Interviewer: What surface does this minibinder cover on its target, a Bro-N domain-containing protein?

The target sequence: MNDQHHSFEQIKQTDENGIEYWSARELAPVLEYRDWRNFLKVIDKSIQACSSSGQHVNDHFVEATKMVTLGSGAERELADIKLSRYACYLVVQNGDPSKPVIAAGQTYFAIQTRRQELADDTSLQNLN

The starting binder: DEELIREIEDLQEDLIEDTKLYIEGLKSGKRPKIRISVVGMMVKLIIRQIKEKTEELMRKIANQ

A model of the two together, with the target as the first chain:
Amino acid sequence: MNDQHHSFEQIKQTDENGIEYWSARELAPVLEYRDWRNFLKVIDKSIQACSSSGQHVNDHFVEATKMVTLGSGAERELADIKLSRYACYLVVQNGDPSKPVIAAGQTYFAIQTRRQELADDTSLQNLN
Amino acid sequence: DEELIREIEDLQEDLIEDTKLYIEGLKSGKRPKIRISVVGMMVKLIIRQIKEKTEELMRKIANQ
Repeated sequence: MNDQHHSFEQIKQTDENGIEYWSARELAPVLEYRDWRNFLKVIDKSIQACSSSGQHVNDHFVEATKMVTLGSGAERELADIKLSRYACYLVVQNGDPSKPVIAAGQTYFAIQTRRQELADDTSLQNLN
Repeated sequence: DEELIREIEDLQEDLIEDTKLYIEGLKSGKRPKIRISVVGMMVKLIIRQIKEKTEELMRKIANQ
């Protein structure tokens, strides 16, 4: 895996049930989006694609908040979205194709989705 | 005080843009409910933070 795949793995989080997710606020700069509202346009397309594919959007895009520390040391609460692996895949599919990191993300989330499916099948269990 | 004023000004700019985004989503009729809800949360958090930081600024001014 290349260094960009390492970055995607480093920002991966796990909820209380062991389910992986990614923060949209943390994913945006990794995908080289500096403007949150531009990234929300990609999220918007991804939600539409998720819904159009017959998936339950709430399984893949979950409202959240994120606390960030400003340069002054002050903290600010931001609206955020918890993204499933599938949601991240849709995000990179709808991202700016001129960005090389988008191609890396497409590979990372597709490969990791495949590996997770195989691991789940091998275990025969979805533990909470 | 100057950092706090700048923080409030940044939040004011975000409020204008995010409220526009929220209203556009409602008028569009094409946005999924969760998308509208997420932008609504963005607006709610900004309103709360403007209130809290403005009250903090007022307290600091009163103590000068």

Designer: It covers a helical face and the neighboring strands, where hydrophobic side chains lie among charged ones. The binder meets them with two helices and a connecting loop. All structures and binding outcomes here are computed predictions, with nothing measured experimentally. Each round edits the incumbent, the best design so far.

Interviewer: What comes of isoleucine in place of Glu7 and arginine in place of Leu11?

Designer: The calculation disfavors the pair. In the first helix, Glu7 rests on target Leu70 and Leu11 on target Arg76. Arginine might repel Arg76, but the variant has no reliable placement to confirm that.

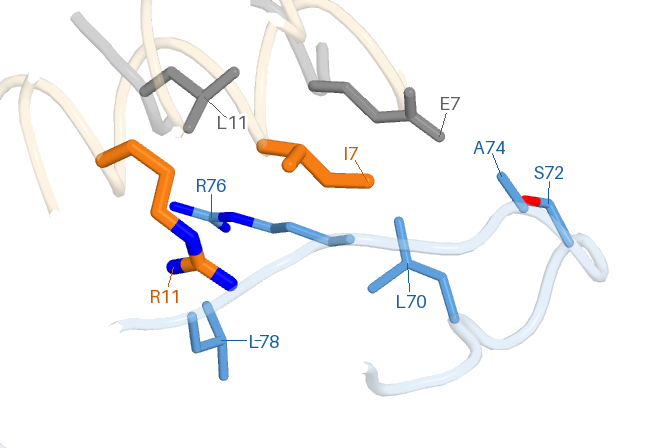
Isoleucine in place of Glu7 and arginine in place of Leu11, overlaid on the earlier pose near target Leu70 and Arg76, with old side chains gray, new ones orange and target residues blue. Each close-up shows one of several predicted models, with close polar atoms joined by dashes; the text goes by what most predictions agree on, which may be fewer bonds.

Interviewer: And isoleucine in place of Glu13, with glycine in place of Lys53?

Designer: That comes out behind in the prediction. Glu13 has no lasting target contact and Lys53 only grazes target Glu75, so contacts explain little. The pose becomes uncertain, perhaps because glycine loosens the second helix.

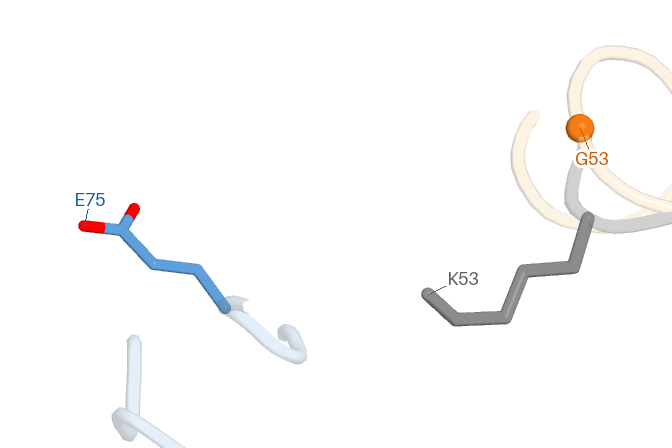
Glycine in place of Lys53, overlaid on the earlier pose near target Glu75.

Interviewer: Methionine in place of Asp14 and aspartate in place of Arg31?

Designer: This round is computed to be unfavorable. Asp14 forms salt bridges with target Arg37 and Arg76, and the loop's Arg31 with target Asp44. Both edits remove complementary charges, which may explain why no dependable pose emerges.

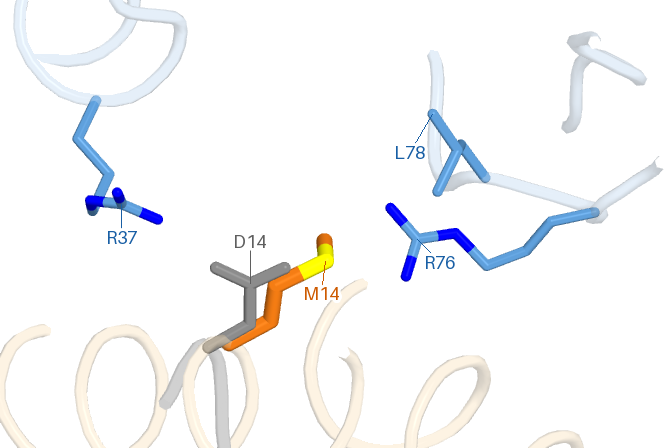
Methionine in place of Asp14, near target Arg37 and Arg76.

Interviewer: How about tyrosine in place of Ser37 and tryptophan in place of Met42?

Designer: They are disfavored. In the second helix, Ser37 brushes target Glu63, while Met42 lies against target Leu40 and Ala79. Bulky rings may crowd this face, though their placement is uncertain.

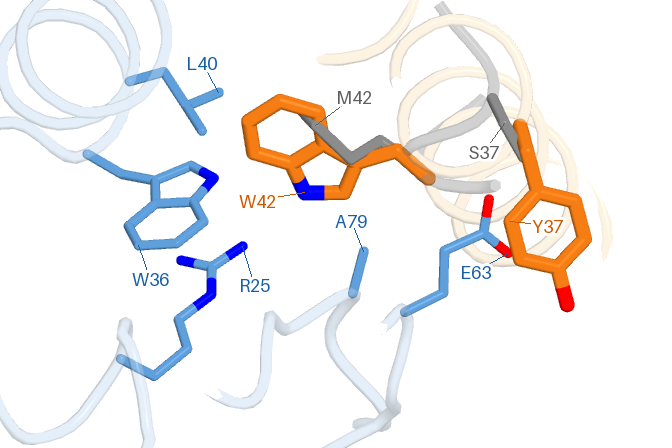
Tyrosine in place of Ser37 and tryptophan in place of Met42, overlaid on the earlier pose near target Leu40, Glu63 and Ala79.

Interviewer: Tryptophan in place of Val38, with lysine in place of Leu45?

Designer: The prediction puts that behind. Val38 sits against target Glu63 and Ile81, and Leu45 against target Thr65 and Ala79. Added bulk or charge could spoil that fit, but there is no trustworthy pose to inspect.

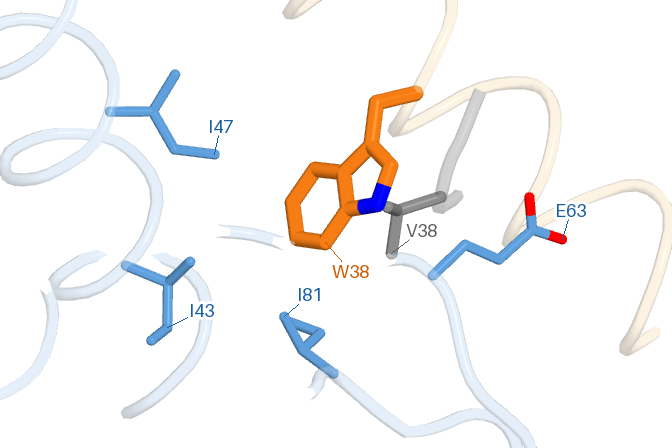
Tryptophan in place of Val38, near target Glu63 and Ile81.

Interviewer: Phenylalanine in place of Leu11 and glutamate in place of Arg31?

Designer: The calculation disfavors them. Leu11's contact with target Arg76 would fall to a larger ring, and an acid replaces the partner of target Asp44. Repulsion is plausible, although the binder's position is unresolved.

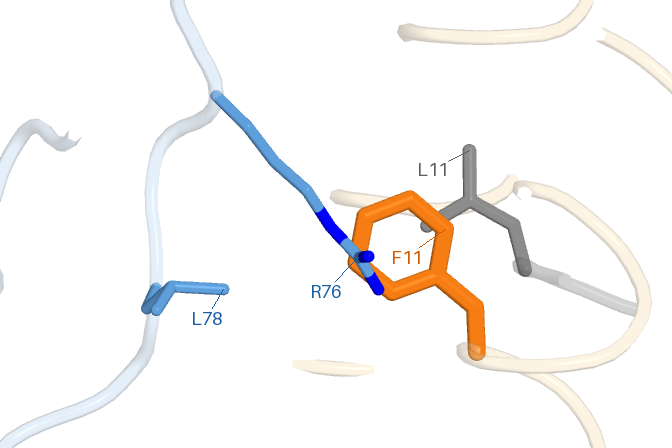
Phenylalanine in place of Leu11, overlaid on the earlier pose near target Arg76 and Leu78.

Interviewer: What about proline in place of Asp14 and tyrosine in place of Leu45?

Designer: That is computed to be unfavorable. Proline cannot keep the salt bridges to the target arginines and tends to break helices, while tyrosine may fit poorly by target Ala79. Without a credible pose, either could be responsible.

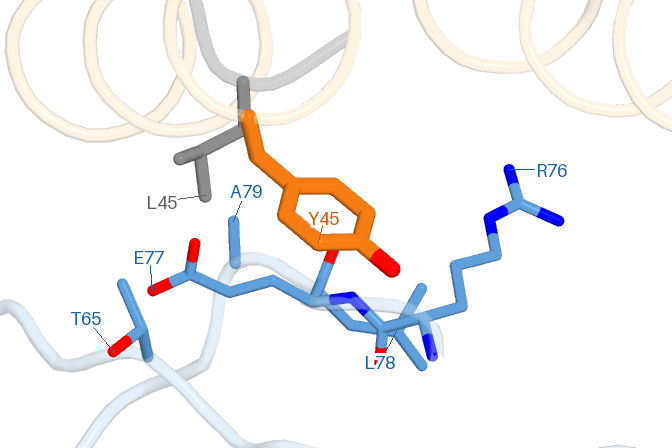
Tyrosine in place of Leu45, overlaid on the earlier pose near target Thr65 and Ala79.

Interviewer: Valine in place of Ile34 and phenylalanine in place of Met42?

Designer: They come out behind the starting design, still the incumbent. Valine shortens the side chain touching target Val57, and phenylalanine stiffens the one against target Leu40. Either might impair packing; the pose is unsettled.

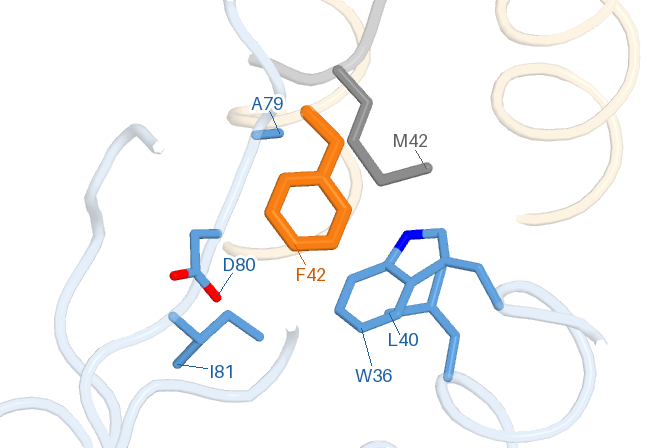
Phenylalanine in place of Met42, near target Trp36, Leu40 and Ala79.

Interviewer: Leucine in place of Ile34 and tyrosine in place of Arg35?

Designer: The calculation strongly favors this pair, and it becomes the incumbent. Leu34 trades target Val57 for target Ile47, Phe61 and Glu63. Tyr35 gives up the salt bridge to target Asp44 but still lies against it, and reaches target Leu40. The binder's Pro32 also gains contact with target Gln48. Better hydrophobic coverage probably outweighs the lost charge pair, though neither edit can take the credit alone.

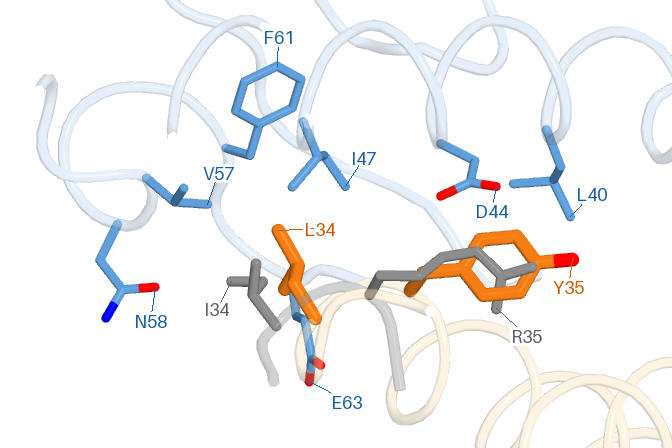
Leucine in place of Ile34 and tyrosine in place of Arg35, near target Leu40, Asp44, Ile47 and Phe61.

Interviewer: Methionine in place of Asp1, with serine in place of Pro32?

Designer: That comes out ahead in the prediction, and both edits carry forward. Position 1 makes no steady contact either way. Pro32 leans on target Ile47 and Gln48; serine keeps Ile47 and hydrogen-bonds to target Asp44 through backbone and side chain. Proline lacks a backbone NH to donate, which may explain the gain. The binder's Lys30 backbone also bonds to target Gln48, while Tyr35 meets target Lys41 and Arg31 draws near that like charge.

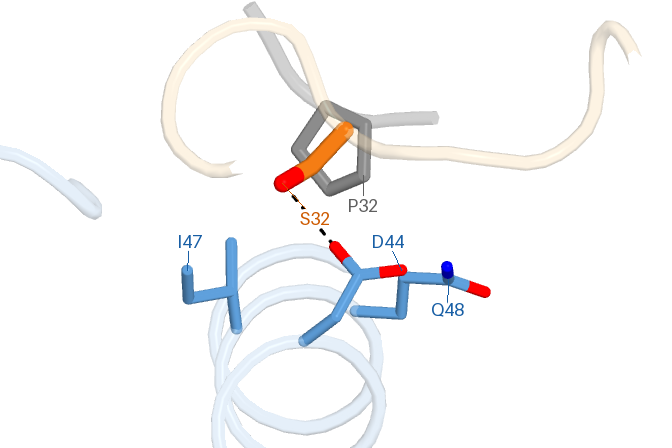
Serine in place of Pro32, near target Asp44, Ile47 and Gln48.

Interviewer: Proline in place of Leu45 and phenylalanine in place of Gln49?

Designer: These are computed to be highly unfavorable. Leu45 covers target Glu77, Leu78 and Ala79, whereas proline hardly reaches Glu77 and may distort the helix. Phe49 still touches target Arg76 but loses glutamine's hydrogen bonds to it and to the Glu77 backbone. The binder's Met41 also leaves target Ala79.

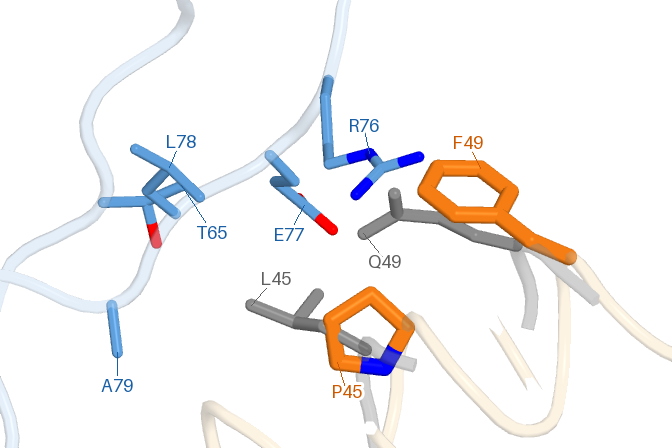
Proline in place of Leu45 and phenylalanine in place of Gln49, near target Arg76, Glu77 and Ala79.

Interviewer: What of glutamate in place of Asp14 and leucine in place of Asp18?

Designer: The pair is disfavored. Glu14 keeps the charge yet loses the salt bridges to target Arg37 and Arg76, and Leu18 merely rests on Arg37 where aspartate pairs with it. This suggests that the acid's reach matters along with its charge.

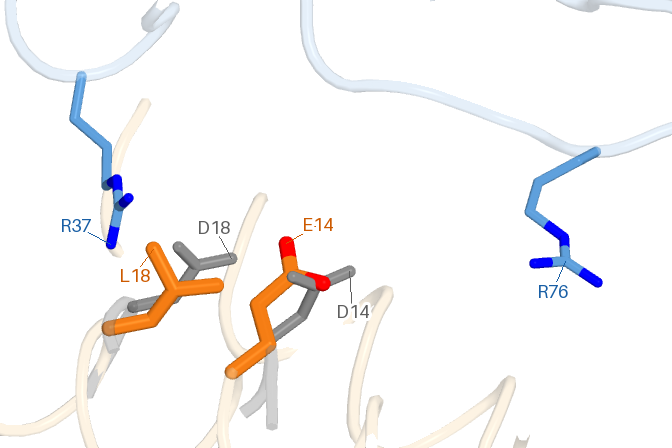
Glutamate in place of Asp14 and leucine in place of Asp18, near target Arg37 and Arg76.

Interviewer: Valine in place of Glu24 and threonine in place of Lys30?

Designer: The prediction is about level, so the incumbent stays. Only a glancing contact between Glu24 and target Lys41 disappears. Position 30 bonds to target Gln48 through its backbone, which threonine also supplies.

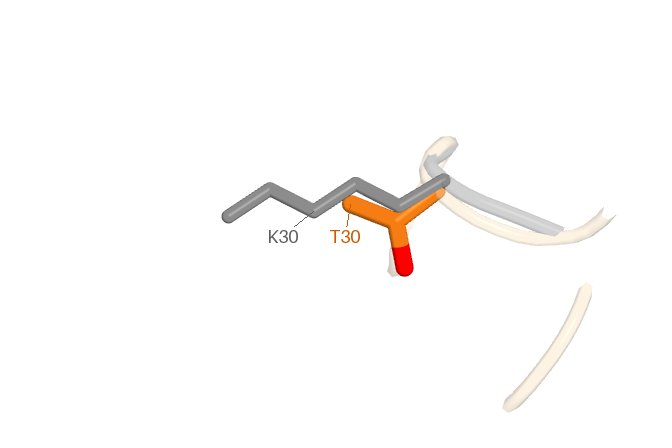
Threonine in place of Lys30, with no target residue near enough to draw.

Interviewer: Aspartate in place of Leu11 and tryptophan in place of Leu34?

Designer: That falls far behind in the prediction. Asp11 turns packing on target Arg76 into a salt bridge, and Trp34 adds target Ile43 and Ile81 to leucine's contacts. However, Ser32 loses target Ile47 and Val38 loses target Ile81. The large ring may displace its neighbors, though the aspartate could also contribute.

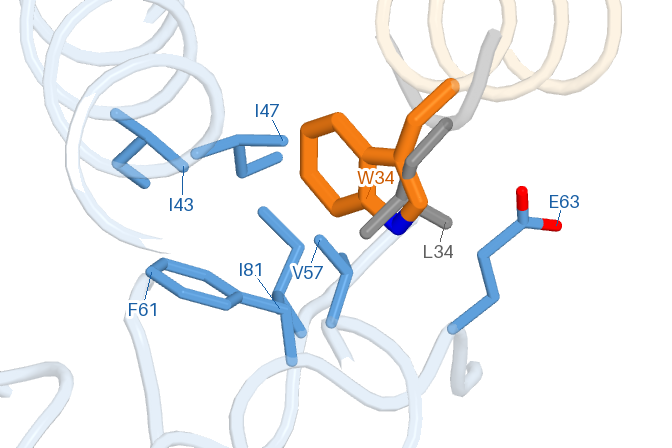
Tryptophan in place of Leu34, near target Ile43, Ile47, Phe61 and Ile81.

Interviewer: Asparagine in place of Leu15, with tyrosine in place of Arg31?

Designer: This is computed to be roughly neutral. Position 15 makes no lasting target contact in either form. Tyr31 lies against target Asp44, giving up the salt bridge but also the like-charge approach to target Lys41, effects that may cancel.

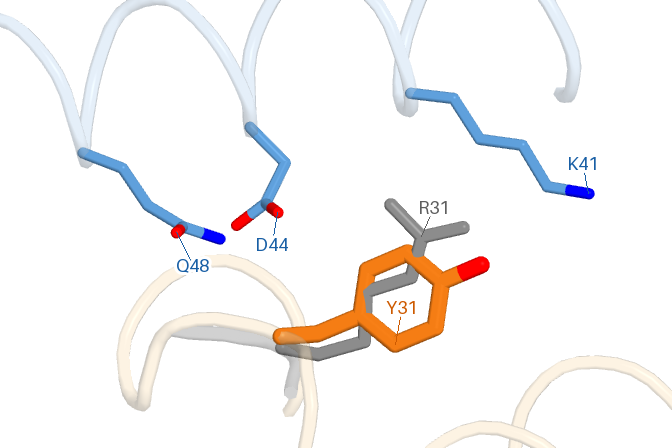
Tyrosine in place of Arg31, near target Lys41, Asp44 and Gln48.

Interviewer: And tyrosine in place of both Glu24 and Arg31?

Designer: The calculation again finds little difference. Tyr24 has no steady partner, and Tyr31 settles on target Asp44 as before. Glu24's light touch on target Lys41 appears dispensable.

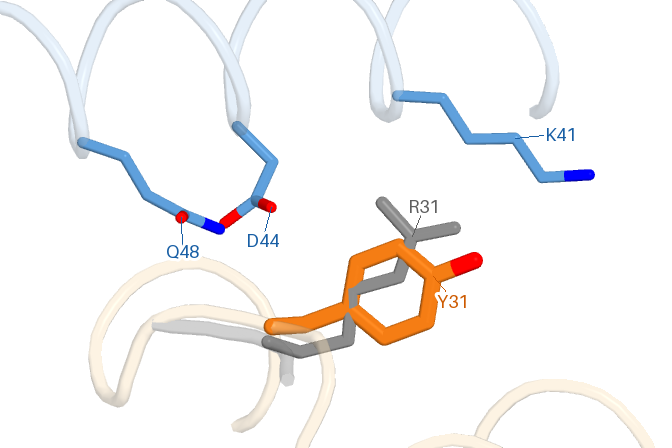
Tyrosine in place of Arg31, beside target Lys41 and Asp44.

Interviewer: Lysine in place of Glu17, again with tyrosine in place of Arg31?

Designer: It comes out about even, so none of the Tyr31 variants is kept. Lys17 lies against target Arg37 as glutamate does, despite the like charge, and the binder's Glu3 picks up target Ser72. Charge seems to matter little at position 17.

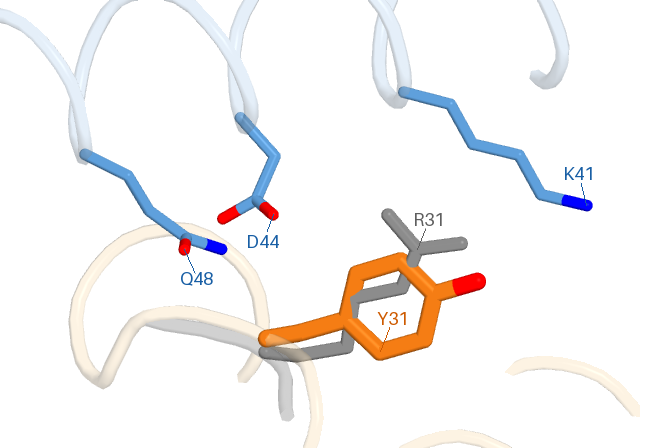
Tyrosine in place of Arg31, with target Lys41, Asp44 and Gln48.

Interviewer: Lysine in place of Arg48 and isoleucine in place of Gln49?

Designer: The prediction is essentially unchanged, and the incumbent stands. Lysine preserves the salt bridge to target Glu77. Ile49 stays against target Arg76 without glutamine's hydrogen bonds, while Leu11 loses that arginine. Those bonds look optional, which points toward proline as the likelier problem in the Pro45 and Phe49 round.

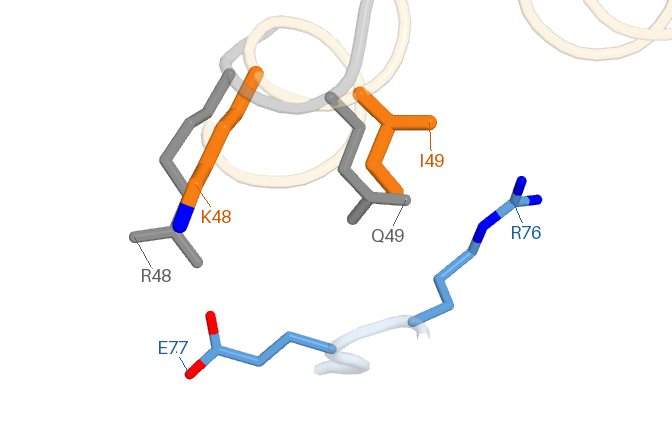
Lysine in place of Arg48 and isoleucine in place of Gln49, near target Arg76 and Glu77.

Interviewer: Arginine in place of Tyr35 and glutamate in place of Leu45?

Designer: The calculation heavily disfavors them. The pose shifts: Arg35 pairs with target Asp44 but exchanges target Leu40 and Lys41 for Ile47 and Gln48. Glu45 leaves the strand for target Trp36 and Arg37, near the like charge of target Asp35. Charging both positions probably removes the packing that holds the helix in place.

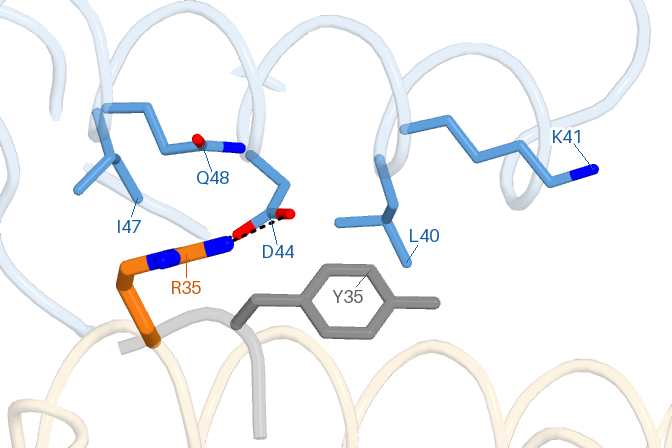
Arginine in place of Tyr35, near target Leu40, Asp44 and Ile47.

Interviewer: Which design is best overall?

Designer: The one carrying Met1, Ser32, Leu34 and Tyr35. It comes out far ahead of the start in the prediction, with a confidently modelled interface.

Its sequence: MEELIREIEDLQEDLIEDTKLYIEGLKSGKRSKLYISVVGMMVKLIIRQIKEKTEELMRKIANQ

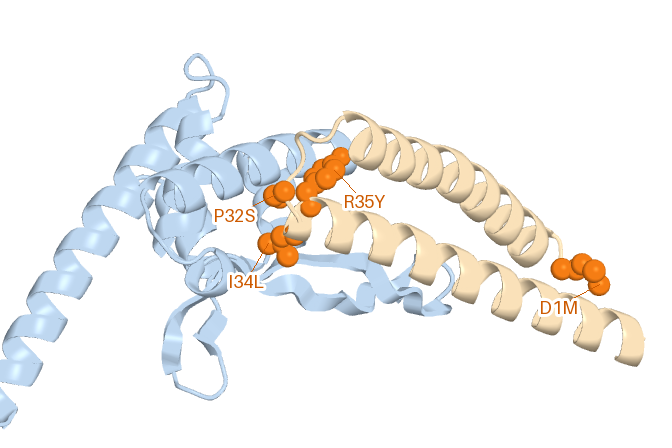
The final complex, with the target pale blue, the binder pale orange and side chains that differ from the start as orange spheres.

Interviewer: So what does this target want from a binder?

Designer: The predictions favor a closely fitted, largely hydrophobic second helix: Leu34 against target Ile47 and Phe61, Tyr35, Val38 and Met42 around target Leu40, and Leu45 along the target strand at Ala79. Around that, they favor serine at 32 for hydrogen bonds to target Asp44, and short acids at 14 and 18 for target Arg37, with Asp14 also reaching target Arg76. Either arginine or lysine at 48 can pair with target Glu77, and binder positions 15, 17, 24, 30 and 49 appear tolerant.

Because the edits come in pairs, individual blame is an inference. Still, the predictions disfavor variants with proline or glycine in the helices, an acid at 31, charge at 11 or 45, or bulky aromatic rings at 34, 38, 42 or 45.